# Designing an antibody Fv against ThiS

The target is the sulfur carrier protein ThiS from Bacteroidota: MTVNVNNQTKSIVDNSTLKALLEQLNLSADGIAIAINNEIIVKGKWGQTQIHNNDHITIIQATQGG

The starting design, with each chain numbered sequentially: VH: EVQLVESGGGLVQPGGSLRLSCAASGFSISSKDMHWVRQAPGKGLEWVAYILPFAGITYYADSVKGRFTISADTSKNTAYLQMNSLRAEDTAVYYCAREGFSIEDDYVALDYWGQGTLVTVSS VL: DIQMTQSPSSLSASVGDRVTITCRASQSISSLLAWYQQKPGKAPKLLIYSASSLQSGVPSRFSGSRSGTDFTLTISSLQPEDFATYYCQQSFGESWTFGQGTKVEIK

A model of the two together, with the target as the first chain:
Amino acid sequence: MTVNVNNQTKSIVDNSTLKALLEQLNLSADGIAIAINNEIIVKGKWGQTQIHNNDHITIIQATQGG
Amino acid sequence: EVQLVESGGGLVQPGGSLRLSCAASGFSISSKDMHWVRQAPGKGLEWVAYILPFAGITYYADSVKGRFTISADTSKNTAYLQMNSLRAEDTAVYYCAREGFSIEDDYVALDYWGQGTLVTVSS
Amino acid sequence: DIQMTQSPSSLSASVGDRVTITCRASQSISSLLAWYQQKPGKAPKLLIYSASSLQSGVPSRFSGSRSGTDFTLTISSLQPEDFATYYCQQSFGESWTFGQGTKVEIK
């Protein structure tokens, strides 16, 4: 299936969870907030949140110095 | 080493206001969710609020929603809890805590705590 | 809000005893449950995260388990320094909640 991640089209495995997508993108660092279709998904729900075709996923990362 | 130091507690009358501070050292709060947890004398722990400072995203317990505001100043590495319209049941030791996080381990828990600051709401 | 029902509210045990504390969630919280220890006059200390994972520096006599919405903290052989109050806490929802606590007293 196809999704939009920070305005970039990505191809991902069908029935992926939000957690699986973040692992695929190698995003395990602190300071991450995630929205799907403009709705914030709290960290506790990432493992159970299904991603659907054409979802708009916004990843917000904290800026570290330098 | 990670340290959290709360300040700003004291005696206040019902209906009054107080602002608590949580000064962090050994890490940047810009990359961490910061929490307030309170404990009334002789009672259990009650989660109050948390903030993602870099995104300005906040969540509150129903018992404080509309009266308390959590905030952060990343330039001072400090989180705050503004408490308005205080009630006797808000009397507690207020702890600041840092959220530890790991996607791989489903690690979402409070790994470092301050020593607390006492707030007493009494006539 | 997700309710966390913890039992017992207190217990007395002897040094060397196996101690078991339980916590039940009012709905599924996956494995997003932590256990904390608190000694009088001190801040809580994280023992277990993700239901069963031991925090660094915590003695191996502490363990956690999950069966559905039922969670258990076990102290395999109680030591004098384990005299404390224990809390479970869920981090699944937008609001976090603690159990009521279990006070462990030495007989």

All structures and binding outcomes here are predicted by computation, and none is measured in a laboratory.

## VH S30R and VL F92L

What happens when CDR-H1 gains an arginine and CDR-L3 loses a ring? Predicted affinity is about unchanged, so the starting design stays. VH Arg30 only grazes target Ala62, as serine does. VL Leu92 keeps the phenylalanine's contact with target Lys45 but loses Gly44 and Gln48. A new salt bridge from VL Glu94 to that lysine may compensate.

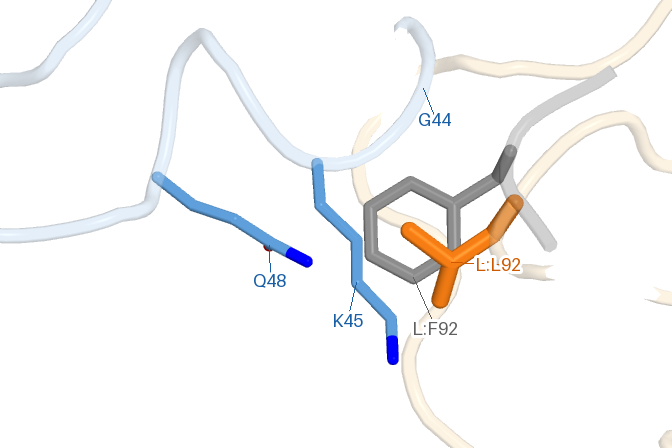
VL F92L with target Gly44, Lys45 and Gln48, showing the old side chain in gray, the new in orange and the target in blue. These views use one predicted model apiece and draw its polar contacts as dashes; a bond that most other predictions lack is treated as absent in the text.

## VH F54L/F101W/I103V and VL L32Y

Can four hydrophobic contacts change size together? The result is a large predicted loss. Originally, VH Phe54 covers target Gly31 to Ala33 and Ile60 to Ala62, while VH Phe101 and Ile103 share target Trp46. The mutant cannot be placed reliably, so disrupted packing is only an inference.

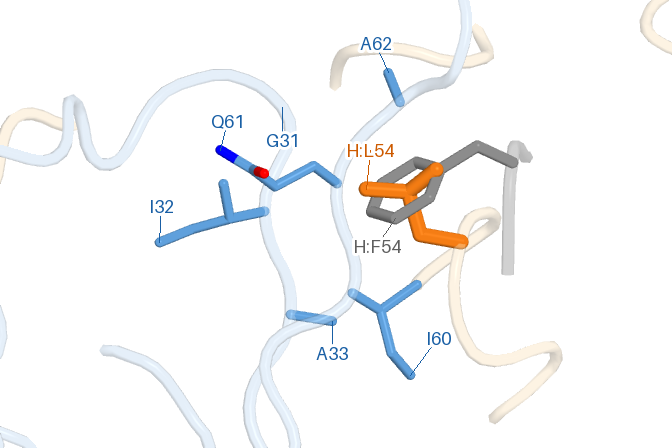
VH F54L with target Gly31 to Ala33 and Ile60 to Ala62.

## VH L52W/I103N and VL S28H/E94Q

How does a polar residue at VH 103 fare alongside three other mutations? By the model, this design is far less likely to bind, and its position is uncertain. VH Ile103 lies against target Lys19, Leu22, Glu23 and Trp46, where asparagine probably offers too little nonpolar surface. The other mutations may share the blame.

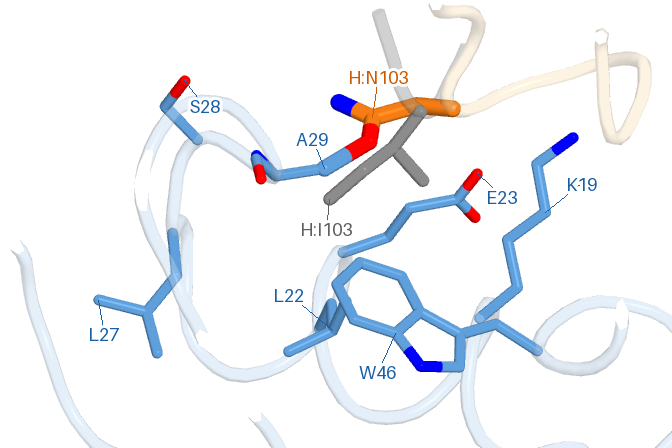
VH I103N with target Lys19, Leu22, Glu23 and Trp46.

## VH L52W/F54L

Can CDR-H2 carry its aromatic ring at position 52 instead of 54? Predicted affinity decreases. VH Trp52 reaches target Ala33, Ile40, Lys43 and Trp46, where leucine only brushes Ala33, but VH Leu54 retains just target Gly31 and Ala62. The binder shifts, and CDR-H1 loses its hydrogen bond to target Gly31 and salt bridge to Asp30. New contacts in one place can come with losses elsewhere.

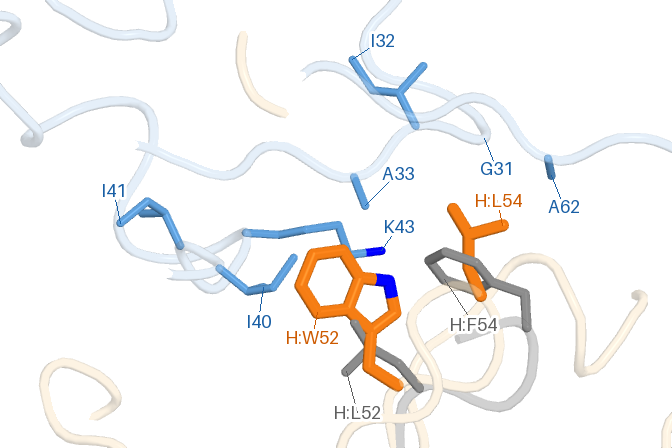
VH L52W/F54L near target Gly31, Ala33, Ile40 and Lys43, with the old binder laid onto the new pose.

## VH L52E and VL L32Q

What if two leucines turn polar? The design is far inferior by the score. VH Leu52 sits near target Ala33, and VL Leu32 rests on target Gly44. Neither partner offers a polar side chain, so shedding water may be costly, though there is no dependable structure to check.

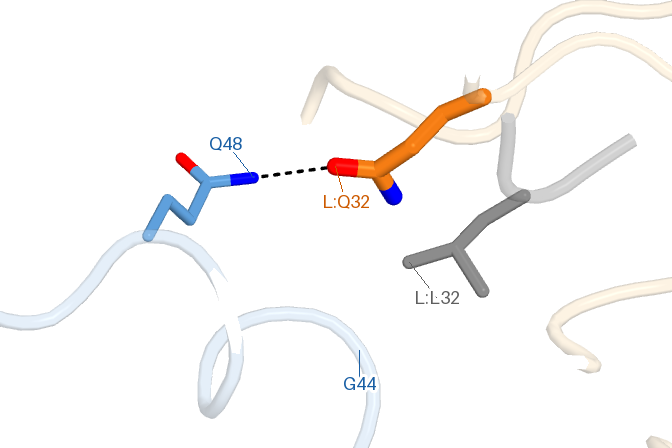
VL L32Q with target Gly44 and Gln48.

## VH S31D and VL L32K

Does a new charge in each chain's first loop matter? It brings a predicted loss. VH Asp31 keeps the backbone hydrogen bond to target Gly31, and VL Lys32 still meets target Gly44. These local contacts explain little, but elsewhere VH Asp106 loses its salt bridge to target Lys19.

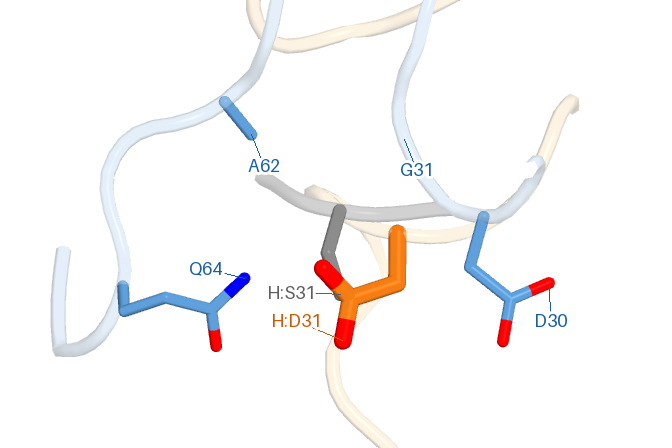
VH S31D with target Asp30, Gly31, Ala62 and Gln64.

## VH S30R/S31T

What comes of enlarging two adjacent CDR-H1 serines? Predicted affinity increases, making this the best design so far. VH Thr31, with its extra methyl group, nestles against target Gly31 in place of serine's backbone hydrogen bond. VH Arg30 skims target Thr63 as well as Ala62. A closer fit here may outweigh packing lost at target Ala33, Gly44 and Trp46, but neither mutation is tested alone.

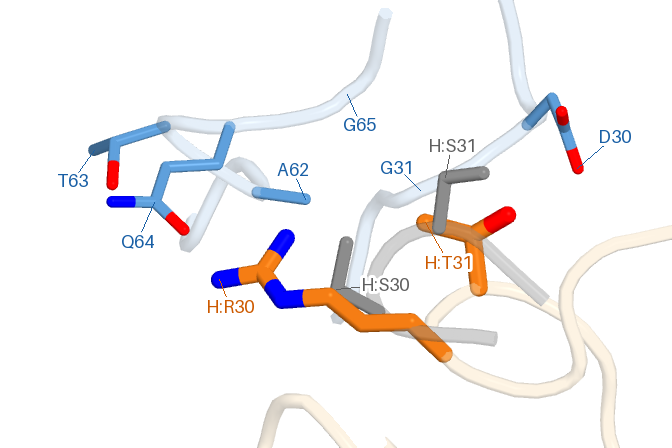
VH S30R/S31T with target Gly31, Ala62 and Thr63.

## VH D33Y/F101W/I103R and VL E94V

On this new background, can two acids go while CDR-H3 gains bulk and charge? Predicted affinity falls sharply, with no trustworthy placement. VH Phe101 fits against target Ala29, Lys43 and Trp46, and VH Ile103 against target Lys19, Leu22 and Ala29. Tryptophan may crowd that patch, and arginine may be repelled by the lysines.

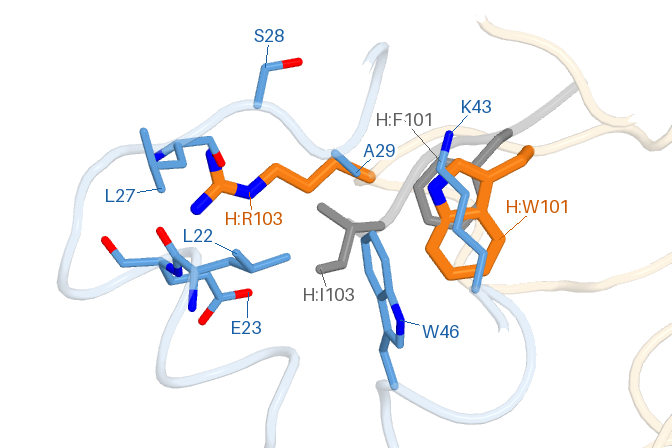
VH F101W/I103R with target Leu22, Ala29, Lys43 and Trp46.

## VH D106I and VL S91N

What if a CDR-H3 acid turns hydrophobic while a CDR-L3 serine grows? The predicted loss is large, and the binding geometry is unresolved. Isoleucine cannot reproduce the salt bridge from VH Asp106 to target Lys19, a plausible cause. VL Ser91 has only marginal contact with target Gly44, although its replacement could also matter.

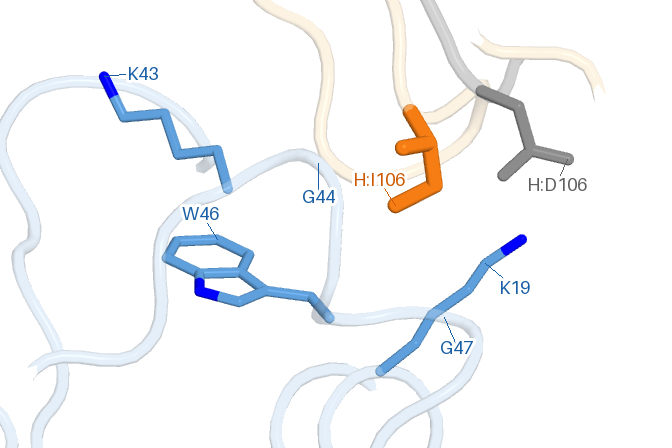
VH D106I with target Lys19, Lys43 and Trp46.

## VH L52F and VL G93Y

Can aromatic rings fill out two glancing contacts? The model finds binding much less likely. VH Phe52 engages target Gly31 to Ala33, and VL Tyr93 leans on target Lys45. However, VH Phe54 loses target Gly31 and Ile32, and VH Thr31 also loses that glycine. The ring at VH 52 seems to compete for surface already covered.

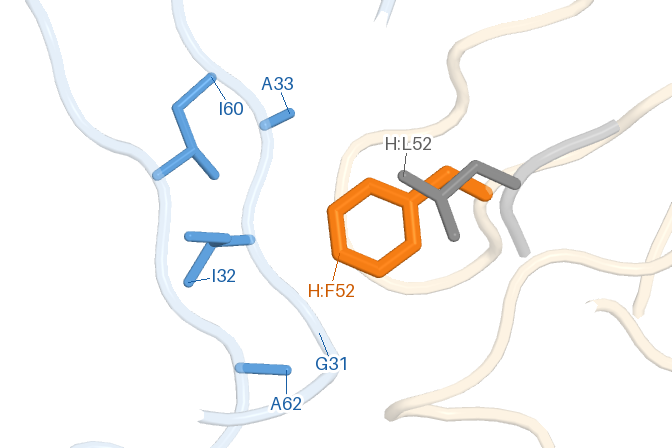
VH L52F with target Gly31, Ile32 and Ala33.

## VH R30S/T31S/L52A/Y107R

Suppose both serines return, with a smaller residue at VH 52 and arginine at VH 107? This design is inferior by the score. VH Ser31 recovers its backbone bond to target Gly31, but VH Phe54 loses target Ile60 and Gln61, and VL Ser30 its hydrogen bond to target Gln48. Neither VH Ala52 nor Arg107 supplies a lasting contact in exchange.

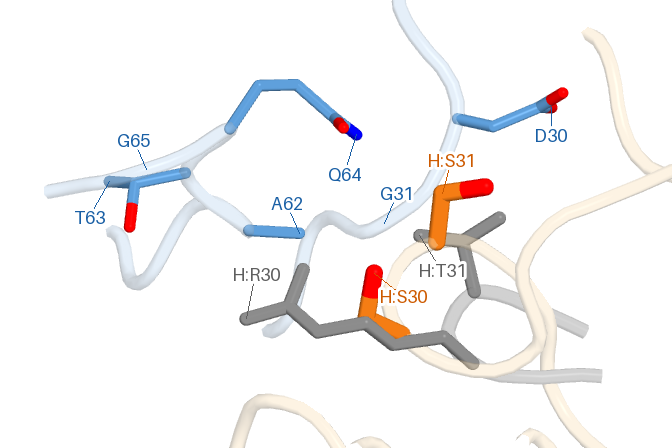
VH R30S/T31S with target Gly31, Ala62 and Thr63.

## VH I57Y/Y59V

Can the CDR-H2 tyrosine move two places earlier? A large predicted loss follows. VH Tyr57 meets target Ile40 just as isoleucine does, while VH Val59 gives up the contact with target Val42. Valine is probably too short to cover that hydrophobic spot. VH Ile103 also loses a backbone hydrogen bond to target Lys19.

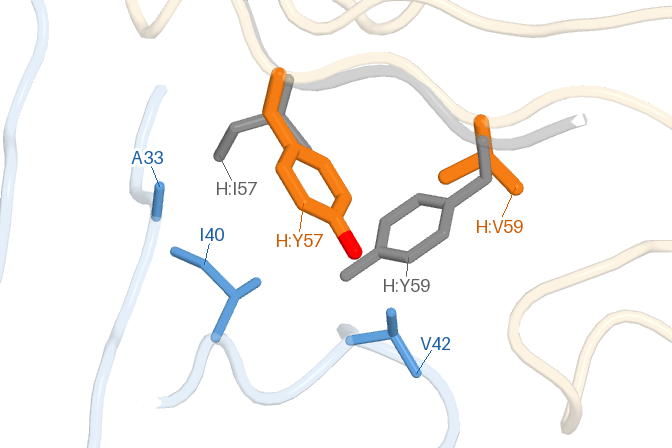
VH I57Y/Y59V with target Ala33, Ile40 and Val42.

## VH E104K and VL L32I

What about reversing a CDR-H3 charge and swapping a leucine for its isomer? The pair gives a predicted gain and is carried forward. VH Glu104 only grazes target Lys19, while lysine also approaches target Glu23, perhaps adding weak attraction. VL Ile32 touches target Gly44 less than leucine does, but VL Phe92 regains that glycine and VH Ile103 regains target Trp46. The benefit may lie in this neighboring packing.

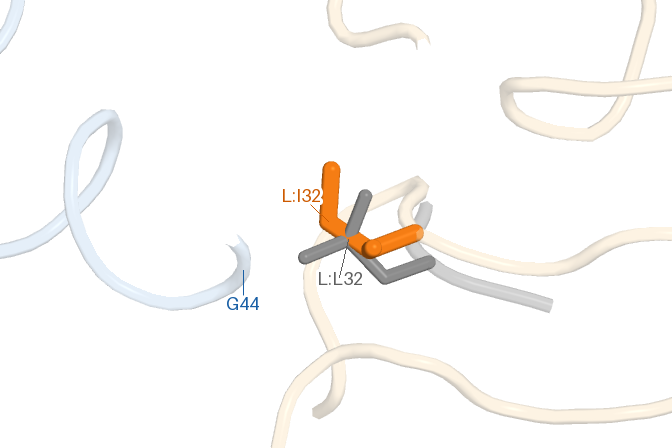
VL L32I with target Gly44.

## VH P53A and VL G93N

Does replacing a loop proline and a loop glycine make a difference? The score is about level, so neither mutation is kept. VH 53 stays clear of the target, and VL 93 still skims target Val42 and Lys45. Backbone hydrogen bonds form from VH Thr31 to target Gly31 and from VL Phe92 to target Lys45, which also pairs with VL Glu94. These added bonds yield no clear advantage.

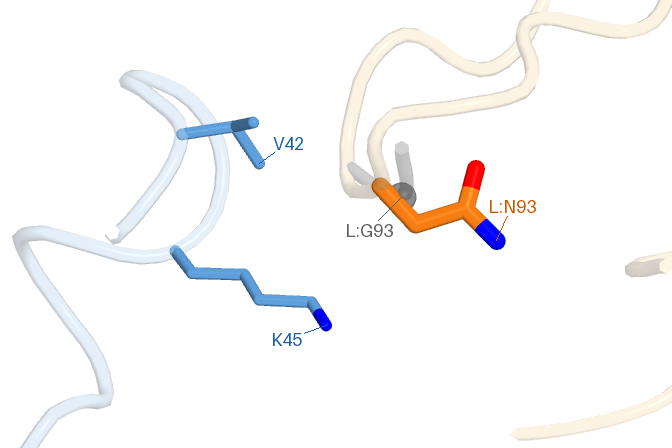
VL G93N with target Val42 and Lys45.

## VH I57Y/E99W

Is there room for new aromatics in both CDR-H2 and CDR-H3? Predicted affinity decreases greatly, and no reliable complex emerges. In the best design so far, VH Ile57 contacts target Ile40 and VH Glu99 lies near target Lys43. Tryptophan removes a complementary charge and adds bulk, but VH I57Y now features in two large losses, so both are suspects.

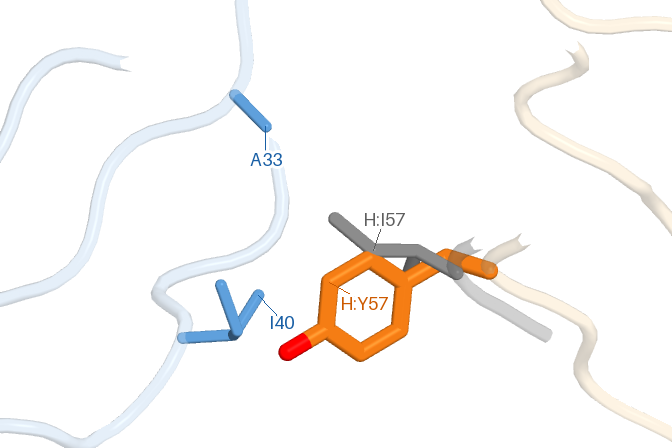
VH I57Y with target Ala33 and Ile40.

## VH L52P/F54Y/A55V/Y59F

How does CDR-H2 respond to four mutations at once? Binding becomes less likely, by the model. VH Tyr54 gains a hydrogen bond to target Lys43 but leaves Ile60 and Gln61, while VH Val55 picks up target Ala33 and Ile60. VH Pro52 makes no persistent contact. VH Phe59 still covers target Val42, suggesting that the ring suffices there and the cost lies elsewhere in the loop.

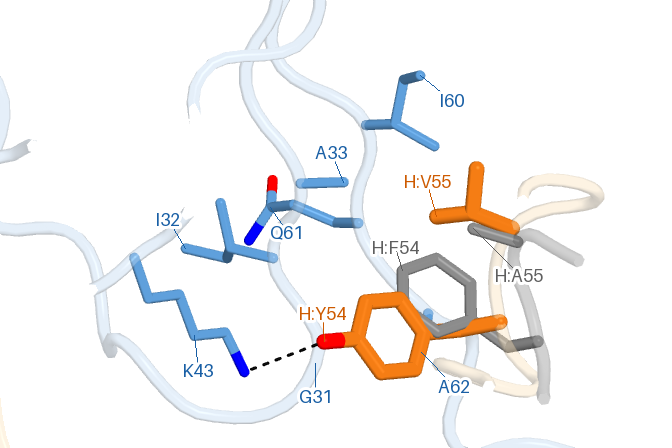
VH F54Y/A55V with target Ala33, Lys43, Ile60 and Gln61.

## VH R30S/Y107R and VL S31N/I32L

What if two adopted mutations revert while two noncontacting residues change? The outcome is a predicted loss. VH Arg30 by now donates a hydrogen bond to the backbone of target Thr63, which serine does not reach. VL Leu32 restores fuller contact with target Gly44, and VH Arg107 and VL Asn31 remain unengaged. The missing bond may contribute, but VH Y107R accompanies both reversions of Arg30, so their effects cannot be separated.

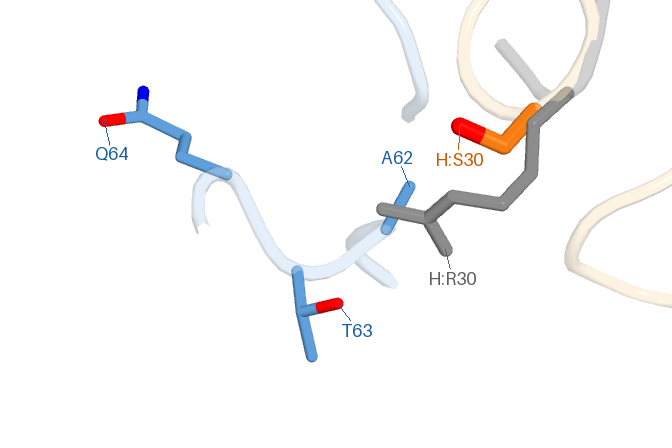
VH R30S with target Ala62, Thr63 and Gln64.

## VH I29V/P53A and VL S91P/G93N

What happens when VH P53A and VL G93N return with a smaller CDR-H1 residue and a CDR-L3 proline? The design is superior by the score, and all four mutations are kept. None of these residues does more than brush the target. Instead, VH Asp33 settles against target Lys43, while target Lys45 gains a backbone hydrogen bond with VL Phe92 and a salt bridge with VL Glu94. Those two bonds also appear in the earlier, neutral pair, so the predicted gain seems to need VH I29V, VL S91P or both, perhaps through loop shape.

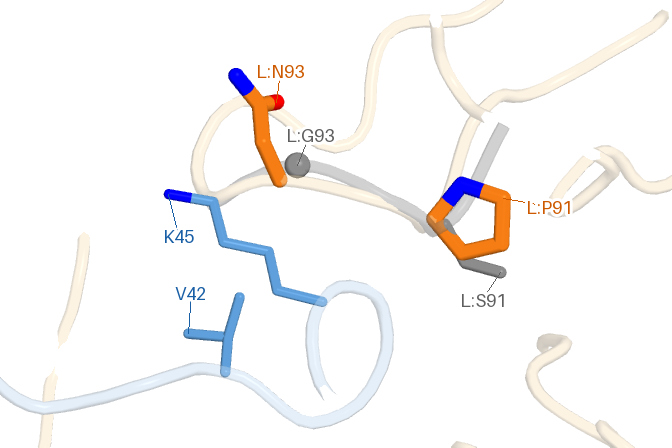
VL S91P/G93N with target Val42 and Lys45.

## VH I29V/S30R/S31T/P53A/E104K and VL L32I/S91P/G93N

The best design overall combines these mutations, with a confidently modelled interface and a large predicted gain over the start: VH: EVQLVESGGGLVQPGGSLRLSCAASGFSVRTKDMHWVRQAPGKGLEWVAYILAFAGITYYADSVKGRFTISADTSKNTAYLQMNSLRAEDTAVYYCAREGFSIKDDYVALDYWGQGTLVTVSS VL: DIQMTQSPSSLSASVGDRVTITCRASQSISSILAWYQQKPGKAPKLLIYSASSLQSGVPSRFSGSRSGTDFTLTISSLQPEDFATYYCQQPFNESWTFGQGTKVEIK

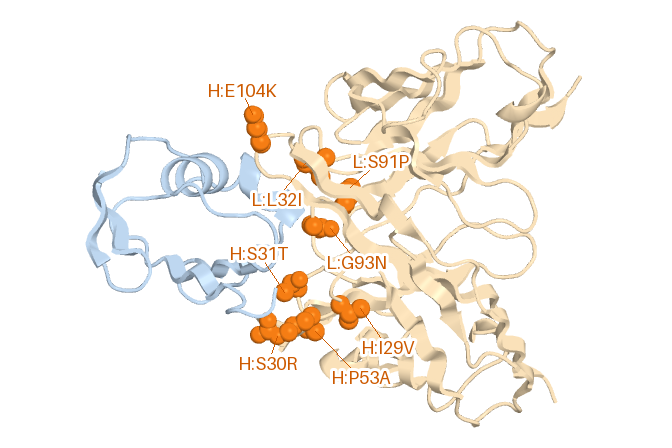
The final complex, with ThiS pale blue, the binder pale orange and side chains that differ from the start as orange spheres.

What, then, does ThiS want from a binder? The predictions favor phenylalanine at VH 54, spanning target Gly31, Ile32 and Ile60 to Ala62, and hydrophobic VH Phe101 and Ile103 around target Trp46. They also favor isoleucine at VH 57 against target Ile40, and a ring at VH 59 against target Val42.

Around this packing, the favored design matches charges. VH Asp33, VH Asp106 and VL Glu94 meet target Lys43, Lys19 and Lys45 respectively, and VH Lys32 meets target Asp30. VH Arg30, VH Thr31 and VL Phe92 add hydrogen bonds to the target's backbone.

Predicted gains come from mutations at the rim and in supporting loop positions. The predictions disfavor combinations that replace the hydrophobic anchors or VH Leu52, remove the acid at VH 106, or put a polar side chain at VL 32.